# A nanobody against a Spirochaetaceae molybdopterin oxidoreductase

A glutamate on a helix, held by several binder side chains at once, was the most distinctive residue of this site on a Spirochaetaceae molybdopterin oxidoreductase. Every structure and verdict here came from computation, and no affinity was measured.

Target sequence, possibly a single domain: MIAENQRLIKLRTREDELTCIVCPIGCRMRITPEDGDLKVEGNRCKRGEIYAREEFSDPRRIVTATCALTGGEARRLSVKSSSGVPVDQIPRFLNALYELRIPAPVKSGDIIAENLGNSGVDLVSTMTVNAVAK

Starting nanobody: QVQLQESGGGSVQAGGSLRLSCVASGSISNIIITDWYRQAPGKQRELVAGITRSGYTVYGDFVKGRFTISRDNAKNTVYLQMDSLKPEDTAVYYCAALVRLSYDDPTDYWGHGTQVTVSS

Backbone model:
């Protein structure tokens, strides 16, 4: 029941407002939970409706950060998520990221960690760092 | 960043069926919506169907249940099953993908298009 509070977040007890990004018009949309479904208002096009449903039900964001690097010409490695991280998982994703210590060398594009923080999303390097001799 | 390749177009008699495929490659993990549009000569491009990453779908009013959009995430492919085709469905069909490169600036990528011709 009480753990149910977290499960009820998906239903949300209040309406949300979104600006549609699928075209330059930028419709202000309102999303209201109803009877286990979503009511979308304010969209001027059909694409706007499904964008609103997607954004409300599964919000995701690219995460960029730095993590610790050892044995390299730099002491920090710039990294990004391989795809959008579920917004509610970002704190756990970042906590796992900050615990990493990555040995040089690293090439831009390398997968640094798979399924970081059990997010289903990998961590990828955005820079190349050579190892320090000896 | 994203490349889209359509296939499955061709000629068919009225009442027939075709299945279009759109294969995505490149930075595909950031695709929000994949769509099919069509454009007949002298007409504006119009939405045929769209599908989100989570599977929400939408159809143009003219579809009236005749077309079905679906996706196979393992193949990075979106399908458009077109049944009960009519001569007025003759057009070039384009795959498009809405990609979030940043939160506020999505970009549409477009395929080359595939011709569908429905004869009487």
């Amino acid at each position: 029941m009480i753990a149910e509070n977290q499960r009820l977040i998906k239903l949300r007890t209040r309406e949300d407002e979104l600006t549609c990004i699928v075209c330059p018009i930028g419709c202000r949309m309102r999303i209201t939970p109803e009877d286990g479904d979503l009511k979308v208002e304010g969209n001027r096009c059909k694409r706007g409706e499904i964008y609103a449903r997607e954004e409300f039900s599964d919000p995701r964001r690219i995460v960029t950060a730095t993590c610790a690097l050892t044995g390299g010409e730099a002491r920090r490695l710039s990294v990004k998520s391989s795809s959008g991280v579920p917004v509610d998982q970002i704190p756990r994703f970042l906590n796992a990221l900050y615990e990493l210590r990555i040995p040089a060398p690293v090439k831009s594009g390398d997968i640094i960690a798979e399924n970081l923080g059990n997010s289903g999303v990998d961590l990828v390097s955005t820079m190349t760092v050579n190892a320090v001799a000896k | 960043q994203v490349q889209l390749q359509e296939s499955g177009g061709g000629s068919v008699q009225a009442g027939g069926s075709l299945r279009l495929s759109c294969v995505a490659s490149g930075s595909i993990s950031n695709i929000i919506i994949t769509d099919w549009y069509r454009q007949a000569p002298g007409k504006q491009r119009e939405l045929v169907a769209g599908i989100t990453r989570s599977g929400y779908t939408v159809y143009g009013d003219f579809v009236k249940g005749r077309f079905t959009i679906s996706r196979d995430n393992a193949k990075n492919t979106v399908y458009l099953q077109m049944d009960s085709l009519k001569p007025e469905d003759t057009a070039v069909y384009y795959c498009a993908a809405l990609v979030r490169l940043s939160y506020d600036d999505p970009t549409d990528y477009w395929g080359h298009g595939t011709q569908v011709t429905v004869s009487s």

Numbering runs sequentially along each chain, without an antibody scheme. The glutamate was target Glu54, gripped by the binder's CDR2 loop. Each candidate carried binder substitutions made on the parent, the best design so far, and was compared with it.

## CDR2 and its neighbours on the helix

The first candidate was p.Tyr56Ile + p.Val58Lys. Tyr56 had rested on target Ile50, Arg53, Glu54 and Ser57, hydrogen-bonding to the serine, and Val58 on target Lys46 and Ile50. The predicted interface was far less stable. No reliable pose emerged, perhaps because a broad ring was lost and a positive charge arrived beside target Lys46.

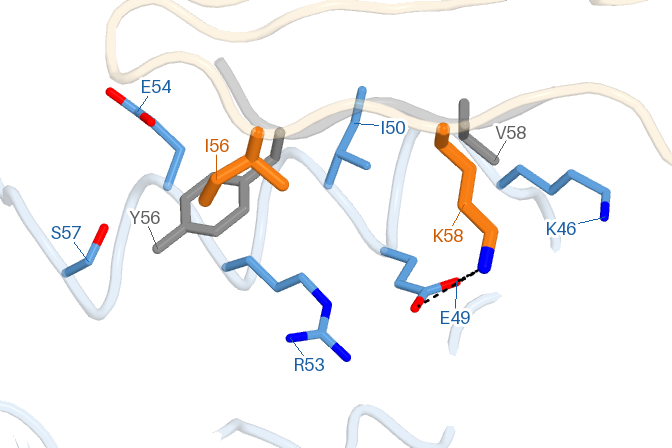
Substitutions p.Tyr56Ile + p.Val58Lys near target Lys46, Ile50 and Glu54, with old side chains gray, new ones orange and target residues blue. Here and below, any dashes link polar atoms that lie close in one sampled model; the text counts only contacts that most of the models share.

In p.Ile33Trp + p.Ser54Ala + p.Tyr103Lys, the isoleucine had touched target Ile50 and Tyr51, the serine had hydrogen-bonded to target Glu54, and the tyrosine had leaned on target Arg61. The modelled result was much weaker binding. The binder found no dependable placement; crowding, a missing hydroxyl or charge repulsion could each have contributed.

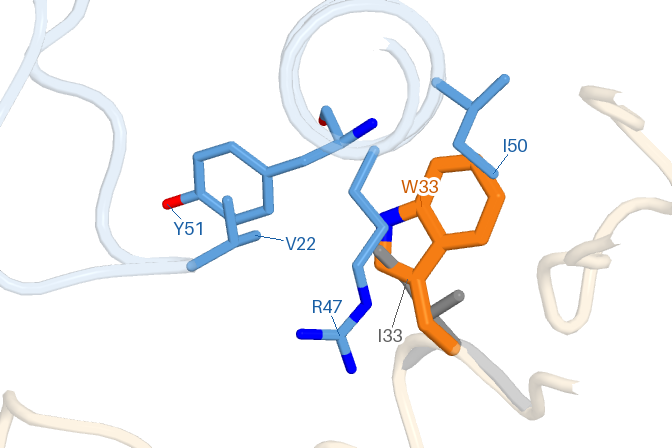
Substitution p.Ile33Trp, laid onto the parent's pose, near target Ile50 and Tyr51.

Next came p.Ser29Gln + p.Arg53Asn + p.Ser54Tyr. Ser29 had grazed target Ser83, Arg53 had formed salt bridges with target Glu54 and Asp58, and Ser54 had bonded to that glutamate. Predicted affinity fell sharply. The pose was unresolved, possibly because this acidic patch lost a positive partner and had to accommodate a large ring.

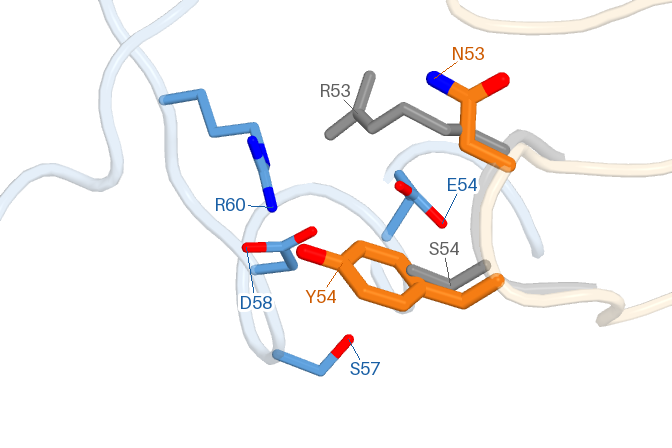
Substitutions p.Ser54Tyr + p.Arg53Asn, laid onto the parent's pose, near target Glu54 and Asp58.

The candidate p.Ser54His + p.Ser102Ala + p.Asp104Asn replaced the same serine and two CDR3 residues without steady contacts. According to the prediction, it bound better and became the parent. His54 kept the hydrogen bonds to target Glu54 and packed against both it and Asp58, plausibly because histidine combines a hydrogen-bond donor with a compact ring. Binder Ala102 and Arg100 met target Ile62, and binder Asn30 bonded to the backbone of target Ser82, so the credit could not be assigned to histidine alone.

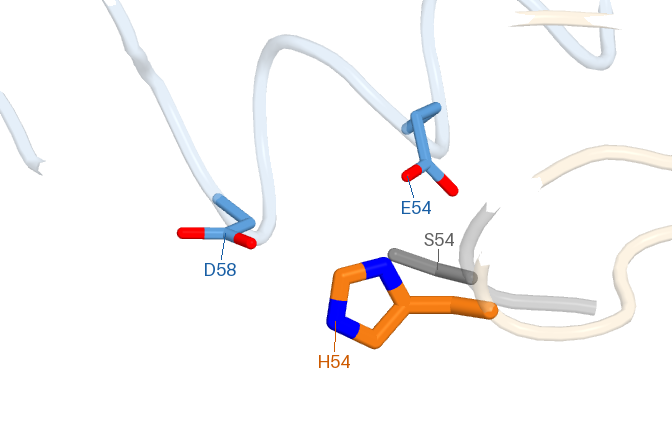
Substitution p.Ser54His beside target Glu54 and Asp58.

## CDR3 and the flanks of the site

In p.Tyr103Asp + p.Asp108Lys, the tyrosine had by now settled on target Thr64, while the aspartate had formed a salt bridge with target Arg47. The modelled grip was far looser. No trustworthy pose remained, and turning an attraction to the arginine into a repulsion was a likely contributor.

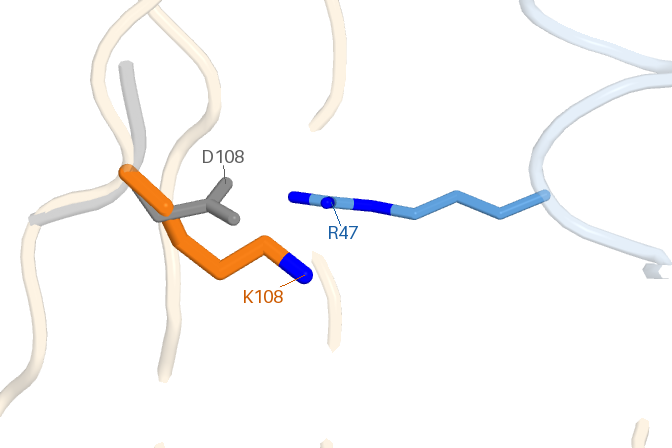
Substitution p.Asp108Lys, laid onto the parent's pose, beside target Arg47.

The pair p.Tyr59Ile + p.Ala102Met changed a tyrosine that brushed target Lys46 and the alanine on target Ile62. The interface was predicted to be about as stable as before, and the parent stayed. Met102 reached target Thr64, Lys80 and Thr126 instead, while Ile59 remained marginal. Extra reach at this edge apparently brought no net benefit.

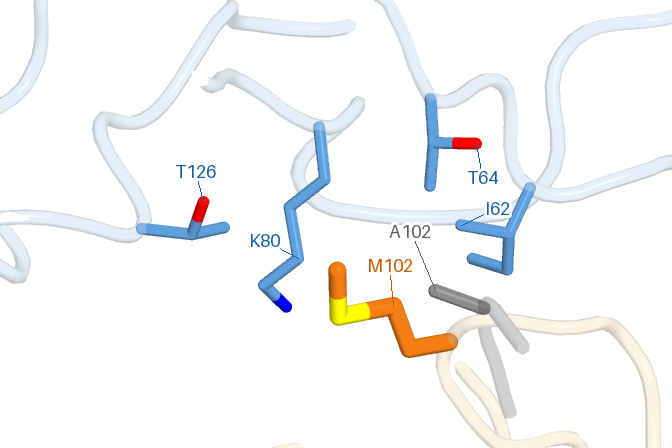
Substitution p.Ala102Met among target Ile62, Thr64, Lys80 and Thr126.

With p.Tyr56Ile + p.Leu101Tyr + p.Tyr103Thr, the residues replaced were the ring on the target helix, a leucine skimming target Ile62, and the ring on target Thr64. The computed result was weaker binding. Ile56 retained target Ile50 and Arg53 but lost Glu54 and Ser57, Tyr101 only grazed target Lys80, and Thr103 held nothing steadily. The smaller side chains probably covered too little surface.

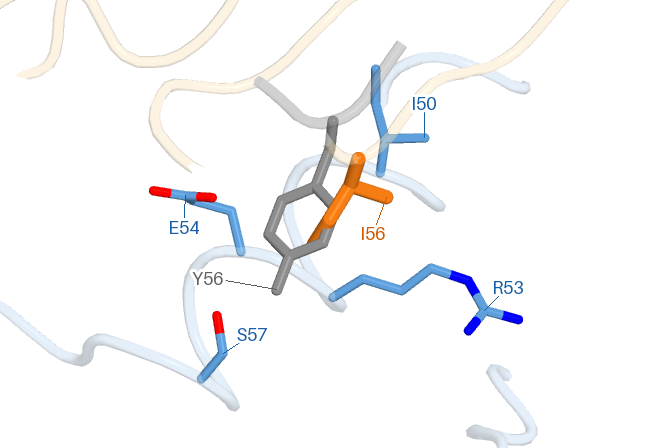
Substitution p.Tyr56Ile near target Ile50, Arg53, Glu54 and Ser57.

The candidate p.Asn104Val + p.Asp108Glu altered an asparagine without a steady partner and the aspartate paired with target Arg47. Predicted affinity dropped steeply. Glu108 kept the salt bridge and Val104 made no lasting contact, while binder Asn30 lost target Ser82 and Ser83, and binder Arg100 lost target Ile62. These local contacts did not readily explain so large a fall, though preserving the charge had not been enough.

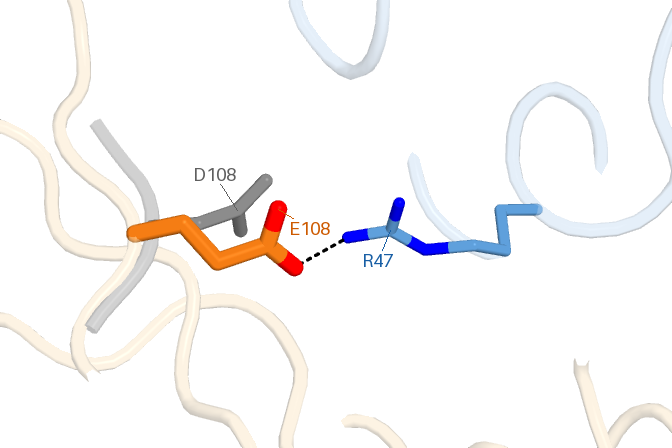
Substitution p.Asp108Glu beside target Arg47.

In p.Tyr56Ile + p.Ala97Leu, the ring on the target helix was replaced along with an alanine just touching target Arg47. The prediction had this candidate binding far worse than the parent. It gave no credible pose. Since Ile56 had allowed one in another combination, crowding by Leu97 may have compounded the loss of the ring.

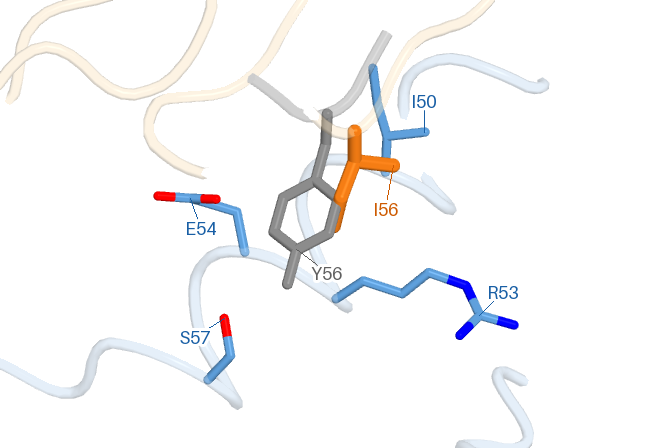
Substitution p.Tyr56Ile with target Ile50, Arg53, Glu54 and Ser57.

For p.Ser29Asn + p.Arg100Asp, the serine had lain at the fringe of target Ser82 and Ser83, and the arginine had paired with target Glu55 while packing on Arg60 and Ile62. The expected grip was looser. Asn29 stayed peripheral and Asp100 had no steady contact, as might be expected of a short acid facing a glutamate.

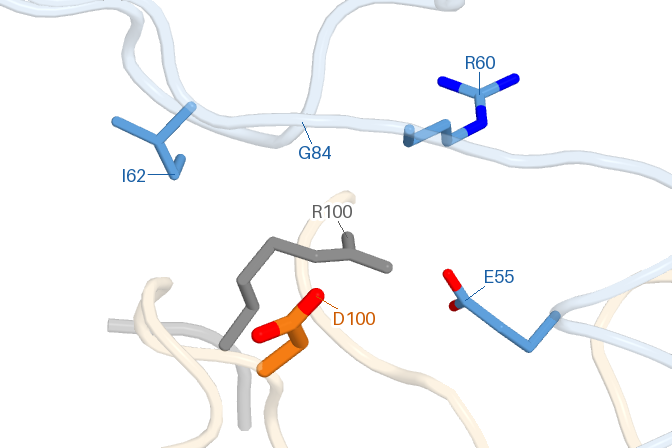
Substitution p.Arg100Asp near target Glu55, Arg60 and Ile62.

## The helical face and surrounding loops

The pair p.Tyr56Phe + p.Leu101Thr removed the hydroxyl bonded to target Ser57 and changed the leucine skimming target Ile62. The modelled interface was more stable, and this candidate became the parent. Phe56 covered target Ile50, Arg53, Glu54 and Ser57 and also reached Asn5 and Ile9, whereas Thr101 stayed marginal. The ring probably mattered more than its hydroxyl, although that substitution was never tested alone.

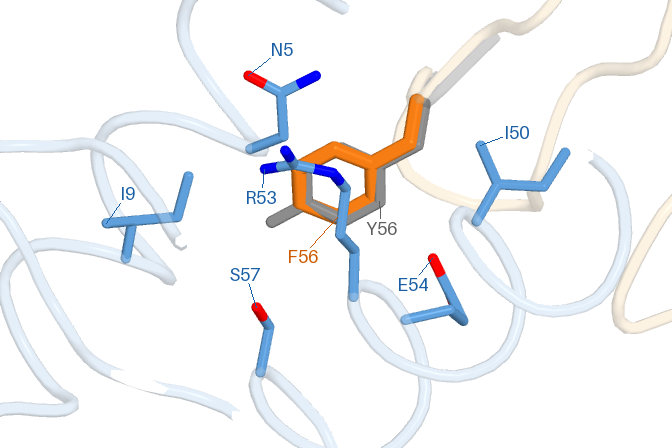
Substitution p.Tyr56Phe among target Asn5, Ile9, Ile50, Arg53, Glu54 and Ser57.

In p.Ser29Gln + p.Pro106Gly, the serine had brushed target Ser83 and the proline had rested on target Ile21. The predicted result was tighter binding, and both substitutions were carried forward. Gln29 and Gly106 made only glancing contact; binder Tyr59 gained a backbone hydrogen bond to target Lys46, while binder Arg100 let go of target Arg60. The contacts offered no clear explanation, though glycine may have let CDR3 relax.

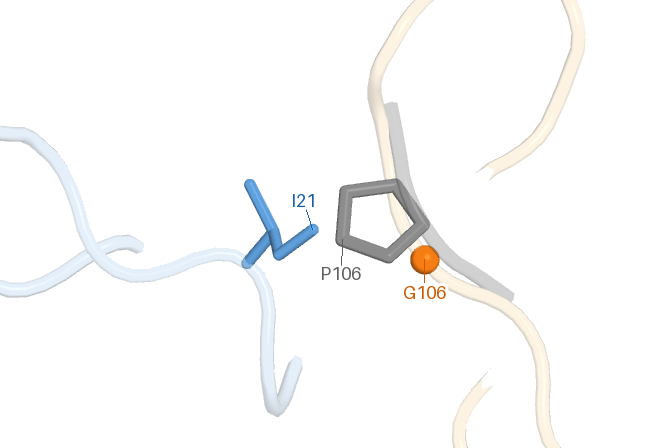
Substitution p.Pro106Gly beside target Ile21.

The candidate p.Gly50Tyr + p.Asn104Trp enlarged a glycine close to target Ile50 and an asparagine that by now packed on target Arg61 and Ile62, bonding to the latter's backbone. Computed affinity decreased greatly. No convincing pose was found, suggesting that one or both rings lacked room.

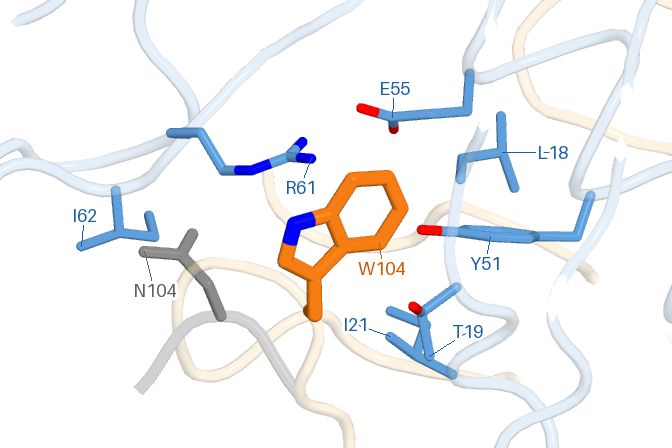
Substitution p.Asn104Trp, laid onto the parent's pose, near target Tyr51, Glu55, Arg61 and Ile62.

In p.Ile32Gly + p.Gly55Asp + p.Asp108Asn, the isoleucine had packed on target Tyr51, the glycine's backbone had bonded to target Asn5, and the aspartate had paired with target Arg47. This candidate was predicted to bind far worse. The pose shifted and all of those interactions disappeared, as did binder Ile33's contact with target Ile50. Losing several anchors together probably let the binder slide.

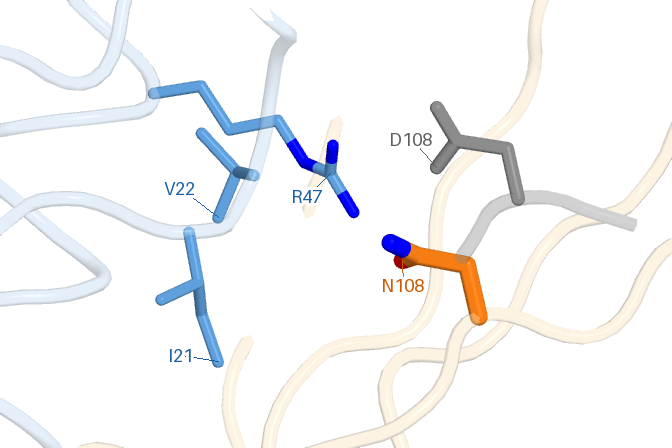
Substitution p.Asp108Asn near target Ile21, Val22 and Arg47.

With p.Phe56Lys + p.Tyr59Glu + p.Arg100Ser, the residues replaced were the ring spanning target Ile9 and Ile50, the tyrosine whose backbone bonded to target Lys46, and the arginine paired with target Glu55. The predicted grip was much looser. The pose became uncertain, plausibly because aromatic packing and a salt bridge went together.

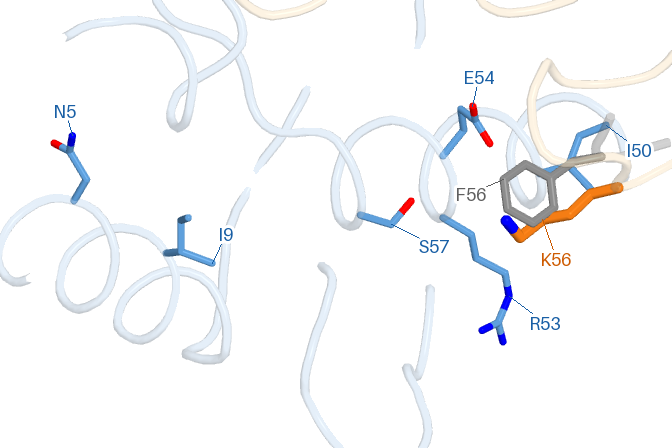
Substitution p.Phe56Lys, laid onto the parent's pose, near target Ile9, Ile50 and Arg53.

## The whole interface

The best design carried p.Ser29Gln + p.Ser54His + p.Tyr56Phe + p.Leu101Thr + p.Ser102Ala + p.Asp104Asn + p.Pro106Gly. It was predicted to bind far better than the starting nanobody, with moderate confidence in the modelled interface.

Final sequence: QVQLQESGGGSVQAGGSLRLSCVASGSIQNIIITDWYRQAPGKQRELVAGITRHGFTVYGDFVKGRFTISRDNAKNTVYLQMDSLKPEDTAVYYCAALVRTAYNDGTDYWGHGTQVTVSS

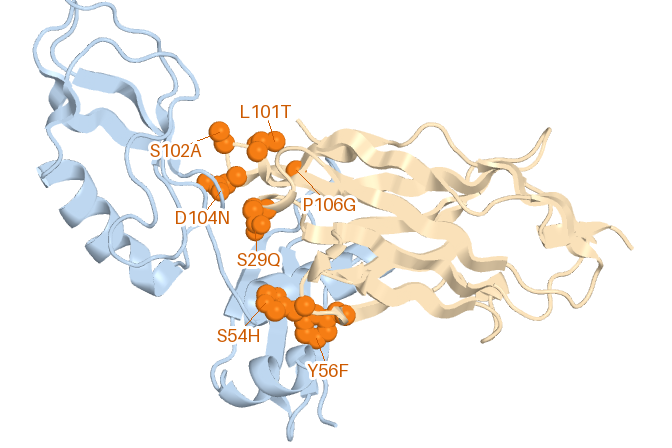
The final complex, with the target pale blue, the binder pale orange and side chains that differ from the start as orange spheres.

Although no substitution was tested alone, the predictions favored hydrophobic cover of the helix: binder Ile32 and Ile33 over target Tyr51, Val58 on target Ile50, and an aromatic ring, preferably phenylalanine, at binder position 56. Target Glu54 was best served by hydrogen-bond donors, binder Thr52 and His54. Around this core they favored complementary charges, with binder Asp35 and Asp108 facing target Arg47, Asp61 facing target Lys46, and Arg100 facing target Glu55. Binder Asn30 and Asn104 added hydrogen bonds to the backbone of target loops.

The predictions disfavored combinations that put isoleucine or lysine at binder position 56, removed Arg53 or Arg100, or replaced Asp108, even with glutamate. Added bulk at binder positions 33, 50, 97 and 104 also appeared only in candidates that fared poorly.